Mutating a minibinder against the GldM C-terminal domain

The target was a Bacteroidales protein containing the C-terminal domain of the gliding motility protein GldM: MRALPNPTPYIEYTDVNGNPVMFKGGSLSKSVLVNAPGIKAAIDDGILNIPFQVTGFRTVFFDSMGNAIPEISNGSRFSERQKEQIRRLQHGKYFYISGVKAIGPDGLEREIAVIEVRVS

The starting design was a 65-residue minibinder: DPPLSREERELLGVAVMYMRGAETPAELRRLYRDNLALAEDEGFSAETFRRLRRAYERIMRRLEQ

Predicted complex (target, then binder):
Amino acid sequence: MRALPNPTPYIEYTDVNGNPVMFKGGSLSKSVLVNAPGIKAAIDDGILNIPFQVTGFRTVFFDSMGNAIPEISNGSRFSERQKEQIRRLQHGKYFYISGVKAIGPDGLEREIAVIEVRVS
Amino acid sequence: DPPLSREERELLGVAVMYMRGAETPAELRRLYRDNLALAEDEGFSAETFRRLRRAYERIMRRLEQ
Repeated sequence: MRALPNPTPYIEYTDVNGNPVMFKGGSLSKSVLVNAPGIKAAIDDGILNIPFQVTGFRTVFFDSMGNAIPEISNGSRFSERQKEQIRRLQHGKYFYISGVKAIGPDGLEREIAVIEVRVS
Repeated sequence: DPPLSREERELLGVAVMYMRGAETPAELRRLYRDNLALAEDEGFSAETFRRLRRAYERIMRRLEQ
């Protein structure tokens, strides 16, 4: 059996027209970030559509001195501390979702790509 | 009364949309609390808090039928 390709991590949210969106990086509002159900992962390349289960991830914020401040979630949802950090980040600043761990139908856990978020 | 800002209108629209989709009282309470915390940290107006609460109460009544 061939090994599955790595999935892509994303945040699924609903846009103003009621349509689902797979956010894979860029700008996203605090309003969406605090309401969205969490980090998802899937292979969705137009041929395969395979969901993976996210079992953990990190957020990385940077303090005024440029030091990385990591925070871990042991599931797919932002932790309360991560939500607090999102709420307090200045508009226009960045944080990163990294260390996303995902398990596919093959039962194998993978650490997959980073999502860069500019808070708008 | 000053009009709601663009940011306030966005929060209300997004929050109400997600709260309407809540399937349990616990999920609704969590969404409500998260949106209250954001509104507080952003320094939003009393009108925003009032609208958020009214939406929460209406939706909670529906869930508890």

The site combined the target's helical stretch from K30 to N35, a strand around T14, and a largely basic patch containing K83, R87 and nearby H91. From the binder's first helix, V14 rested against target S31 and N35, while M17 and Y18 reached target T14. From its second helix, L38 lay against target K30, S31 and R87, and the acidic D34, D41 and E42 formed salt bridges with target K83, R87 and K30, respectively.

Every structure and binding outcome here was computed, not measured. Each candidate was made from, and compared with, the best design up to that point, called the working design.

1. D34Y with L38Y made a far poorer predicted binder. Binder D34 had paired with target K83, and L38 had fitted among target K30, S31 and R87. With both tyrosines, no reliable binding pose emerged. Lost charge pairing and crowding by the rings were both plausible causes.

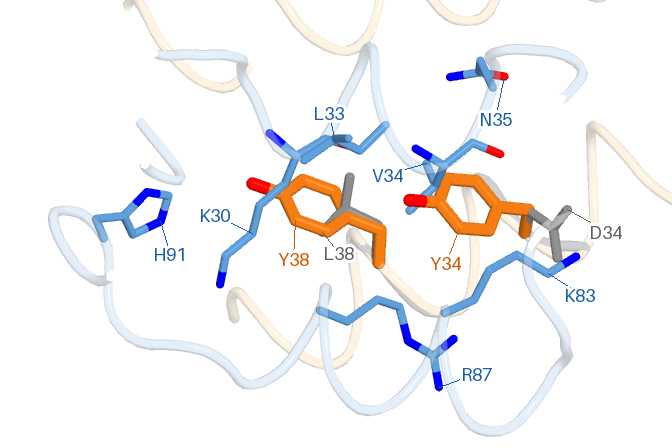
D34Y and L38Y are overlaid on the earlier pose near target K30, K83 and R87, with old side chains gray, new ones orange and target residues blue. Here and below, any dashes link polar atoms that lie close in one sampled model; the discussion ignores those that don't recur across predictions.

2. L11F with D34E sent computed binding sharply down. Binder L11 had only grazed target S31, whereas D34 had held the salt bridge to K83. The binder shifted to another pose, where neither new residue kept a stable contact. Glutamate preserved the charge, so its extra length may have mattered, although this candidate could not separate the two mutations.

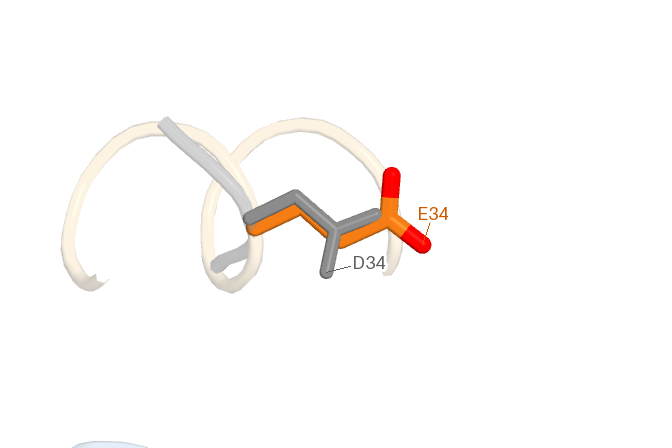
D34E is shown with the old binder overlaid on the candidate's pose and no target residue within drawing range.

3. L11M with L38V was predicted to weaken binding greatly. The binder could no longer be placed with confidence. Valine is shorter than leucine and less suited to a helix, so it may have failed to fill the space L38 occupied, but methionine's share was unknown.

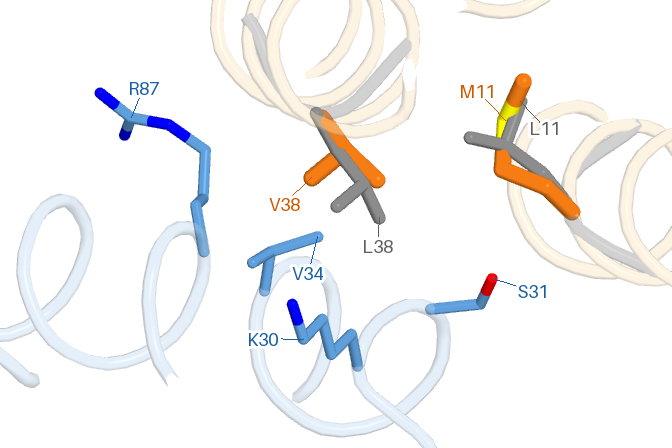
L38V and L11M are overlaid on the earlier pose beside target K30, S31, V34 and R87.

4. L38Q alone was computed to be unfavorable. The pose changed, and glutamine kept none of leucine's packing against target K30, S31 and R87. Lysine and arginine have long hydrocarbon stems beneath their charged tips, which probably suited leucine better than a polar amide.

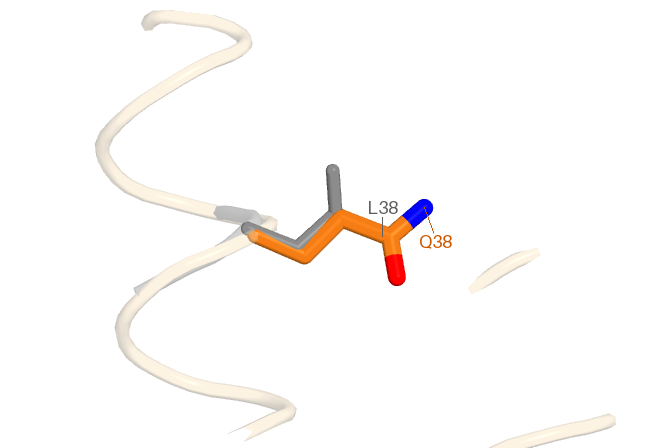
L38Q is shown with the old binder overlaid on the candidate's pose and no target residue nearby.

5. A15L with D34S was expected to hurt badly. Binder A15 had just brushed target N35, and the candidate had no dependable pose. Leucine may have been too bulky there, while serine could not replace the salt bridge from binder D34 to target K83. Either could have been responsible.

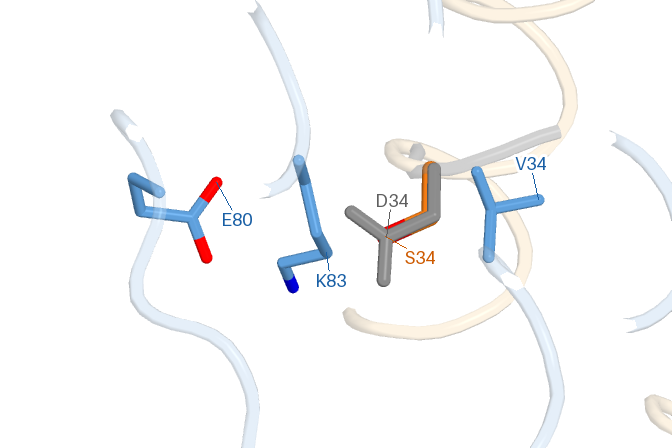
D34S is overlaid on the earlier pose near target V34, E80 and K83.

6. With E42N, computed binding went down. Binder E42 had made a salt bridge with target K30 and a hydrogen bond to H91. The shorter, neutral asparagine managed only a hydrogen bond to K30, suggesting that charge, reach or both were useful.

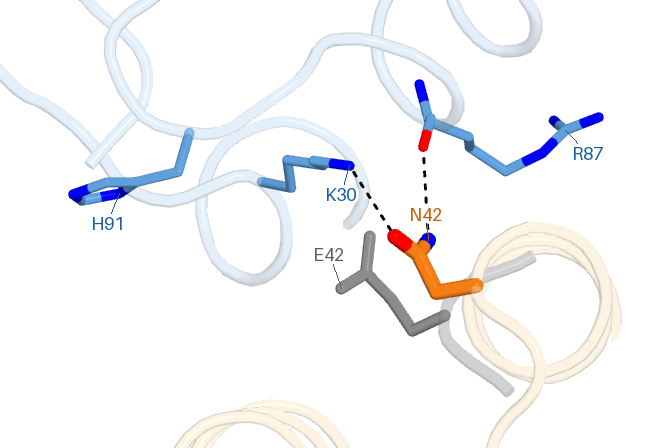
E42N is shown with target K30, R87 and H91.

7. L11E gave a poorer predicted binder. Leucine's faint contact with target S31 disappeared, and the binder settled differently. Losing so light a contact hardly explained the result, though a charge may have been unwelcome at this edge of the interface.

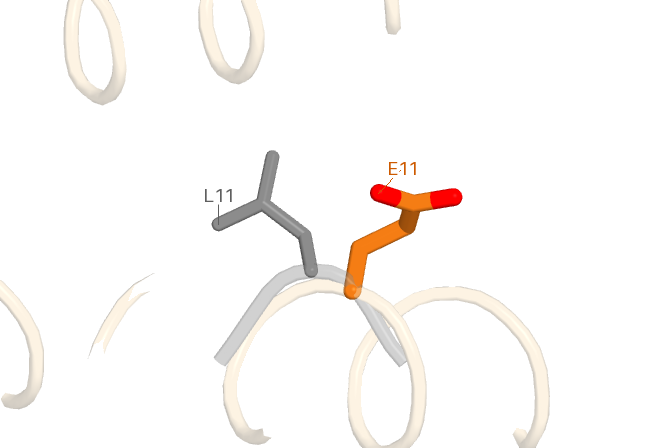
L11E is shown with the old binder overlaid on the candidate's pose and no target residue close enough to draw.

8. L11V with D41N was computed to be strongly unfavorable. Valine skimmed target S31 much as leucine had. Binder N41 still leaned on target R87 but lacked aspartate's salt bridge, and binder E10 lost its hydrogen bond to target S29. The missing charge was a likely cause, though it was not tested alone.

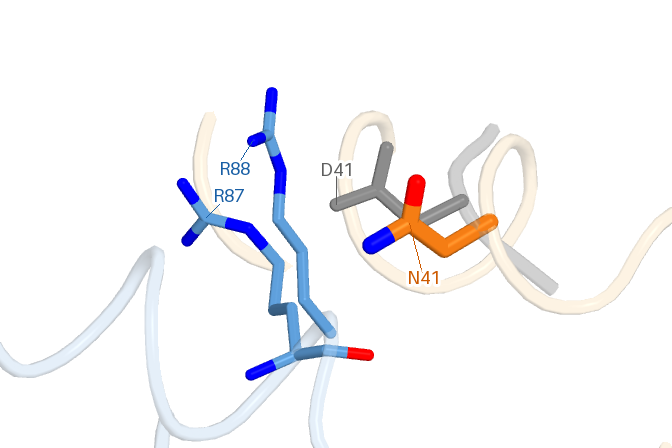
D41N is shown beside target R87 and R88.

9. R30A with L38A was predicted to weaken binding. Binder R30 had sat near target R77, so removing it could have eased repulsion between like charges. Any such benefit seemed outweighed by the loss of L38's packing: the pose changed, and neither alanine held on to the target.

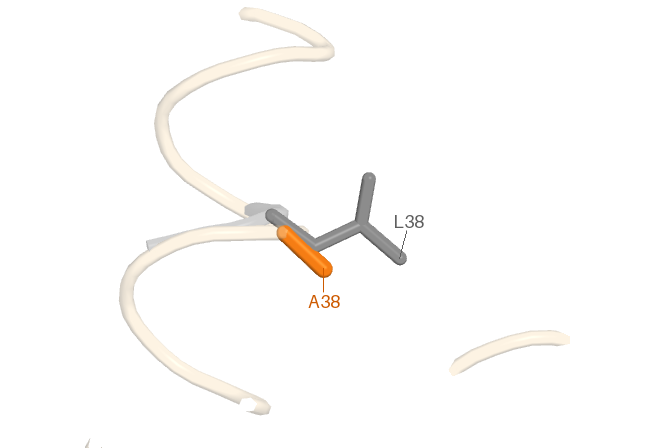
L38A is shown with the old binder overlaid on the candidate's pose and no target residue in range.

10. With L11F alone, computed binding went up, and this candidate became the working design. Phenylalanine touched target S31 as lightly as leucine had. Elsewhere, binder E42 gained packing against target H91, while binder E10 lost its hydrogen bond to target S29 and binder V14 its contact with target N35. The ring may have adjusted how the helices sat, but the contacts offered no clear explanation. The result also pointed to D34E as the likelier problem in candidate 2.

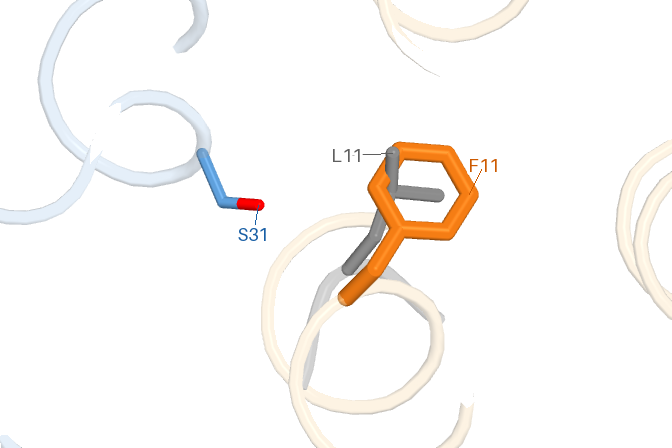
L11F is shown next to target S31.

11. L28A was expected to hurt considerably. Neither residue at this position in the binder's second helix had a lasting contact with the target, so the interface did not account for the drop. Leucine may have supported the binder's own fold.

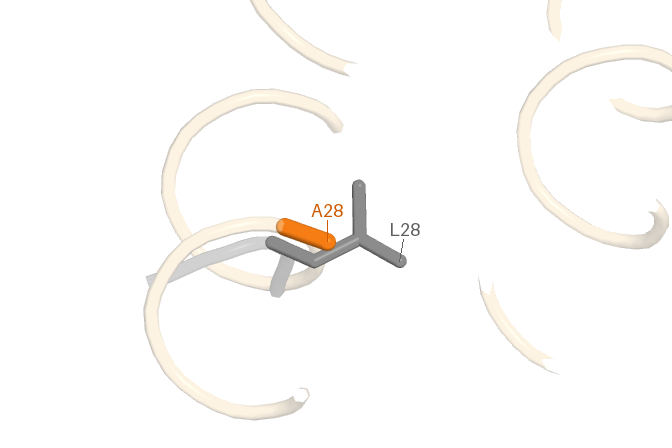
L28A is shown with no target residue near enough to draw.

12. M17Q with E40R was predicted to strengthen binding greatly, and both joined L11F in the working design. Binder M17 had simply rested on target T14; glutamine kept that packing and added a hydrogen bond to the T14 backbone. An amide is well suited to the exposed backbone of a strand. Position 40 had no persistent target contact before or after, but the charge reversal could have acted indirectly, so neither mutation could take sole credit.

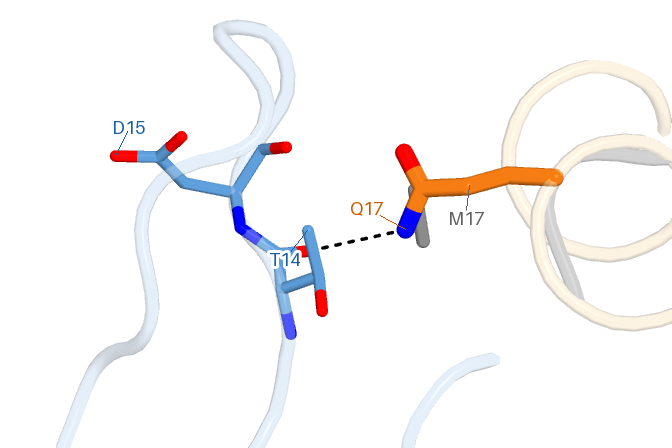
M17Q is shown with target T14 and D15.

13. Y18N with N35Q produced a much poorer predicted binder. Binder Y18 had hydrogen-bonded to the target T14 backbone while lying against target N35 and A36; asparagine retained only the N35 contact. Binder Q35 preserved the hydrogen bond to target N35. Farther away, binder D41 and E42 lost their packing on target R87 and H91. Losing tyrosine's reach looked the likelier cause, though the mutations were not separated.

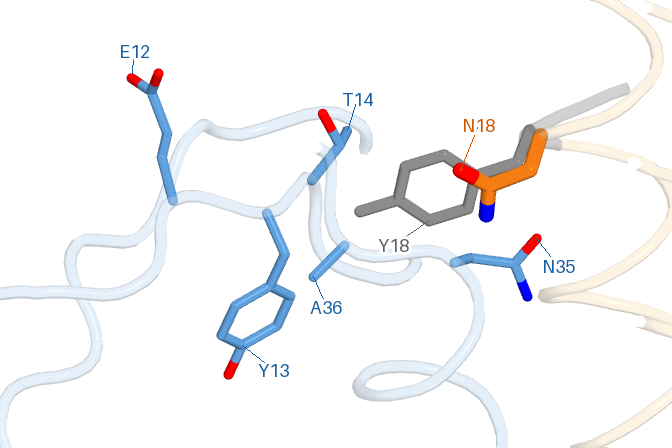
Y18N is shown among target E12, Y13, T14, N35 and A36.

14. E42T drove computed binding far down. The short, neutral threonine lost glutamate's contacts with both target K30 and H91, and binder Y18 slipped off target A36. A new hydrogen bond from binder Q17 to the target D15 backbone evidently did not compensate.

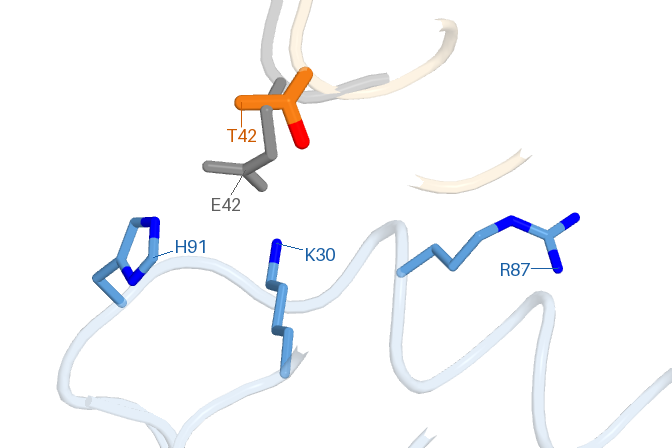
E42T is shown with target K30, R87 and H91.

15. R6A left computed binding about the same, and it was not carried forward. Neither arginine nor alanine engaged the target steadily from this position in the first helix. Binder E42 lost its packing on target H91, which suggested that this packing alone mattered little.

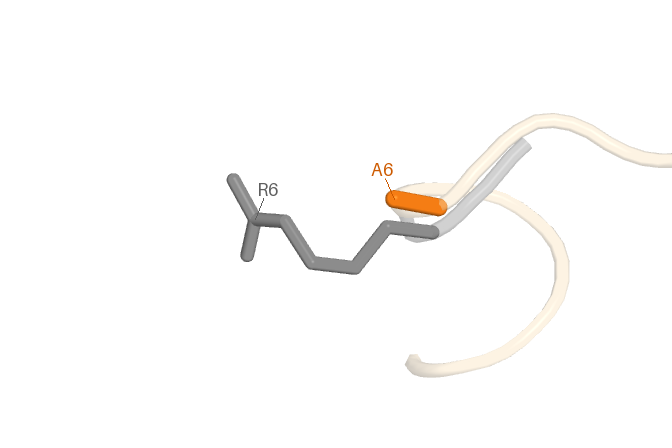
R6A is shown with no target residue in its vicinity.

16. E42D was computed to be highly unfavorable. Aspartate kept the salt bridge with target K30 but lost contact with H91, and a new hydrogen bond from binder E7 to H91 did not make up for it. Asparagine, threonine and aspartate had all missed H91, so glutamate's ability to span both partners probably mattered beyond its charge.

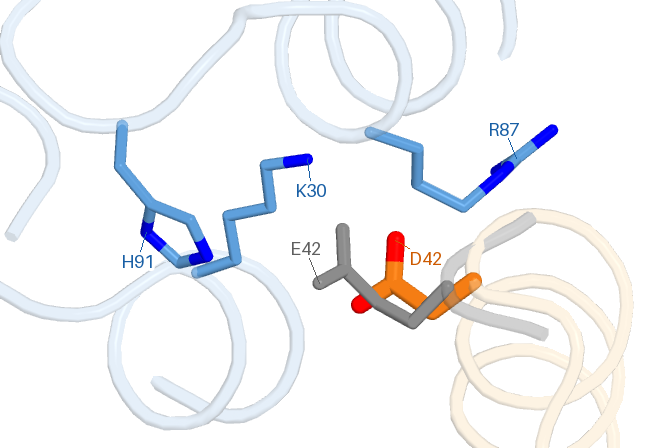
E42D is shown with target K30, R87 and H91.

The best design overall was candidate 12, which carried L11F, M17Q and E40R and was a far better predicted binder than the start: DPPLSREEREFLGVAVQYMRGAETPAELRRLYRDNLALARDEGFSAETFRRLRRAYERIMRRLEQ

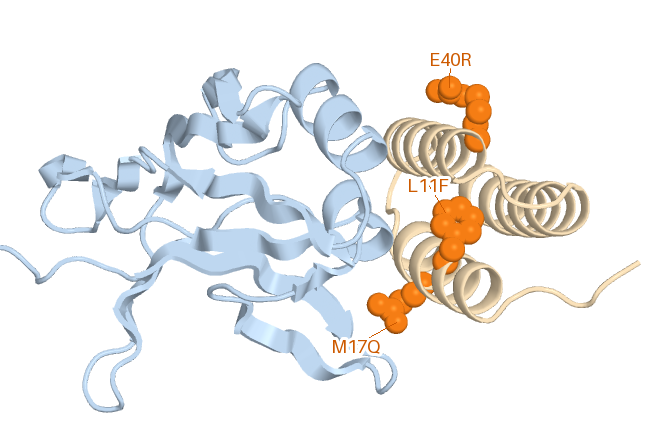
The final complex is shown with the target pale blue, the binder pale orange and the mutated side chains as orange spheres.

In its confidently modelled interface, binder V14 lay against target S31 and V32, binder R33 paired with target E80, and binder D41 formed salt bridges with both target R87 and R88.

For this target, the predictions favored a leucine at binder position 38, packed among target K30, S31 and R87, with acidic residues around it: aspartate at 34 for K83, aspartate at 41 for the arginines, and glutamate at 42 to reach both K30 and H91. On the first helix, they favored Q17 and Y18, which hydrogen-bonded to the target T14 backbone, and phenylalanine at 11. The evidence for positions 17, 18, 34 and 41 came only from paired mutations, and Q17's gain was shared with R40. The predictions argued against shortening E42, making position 38 polar, placing an acid at 11, or trimming L28, even though it lay outside the interface.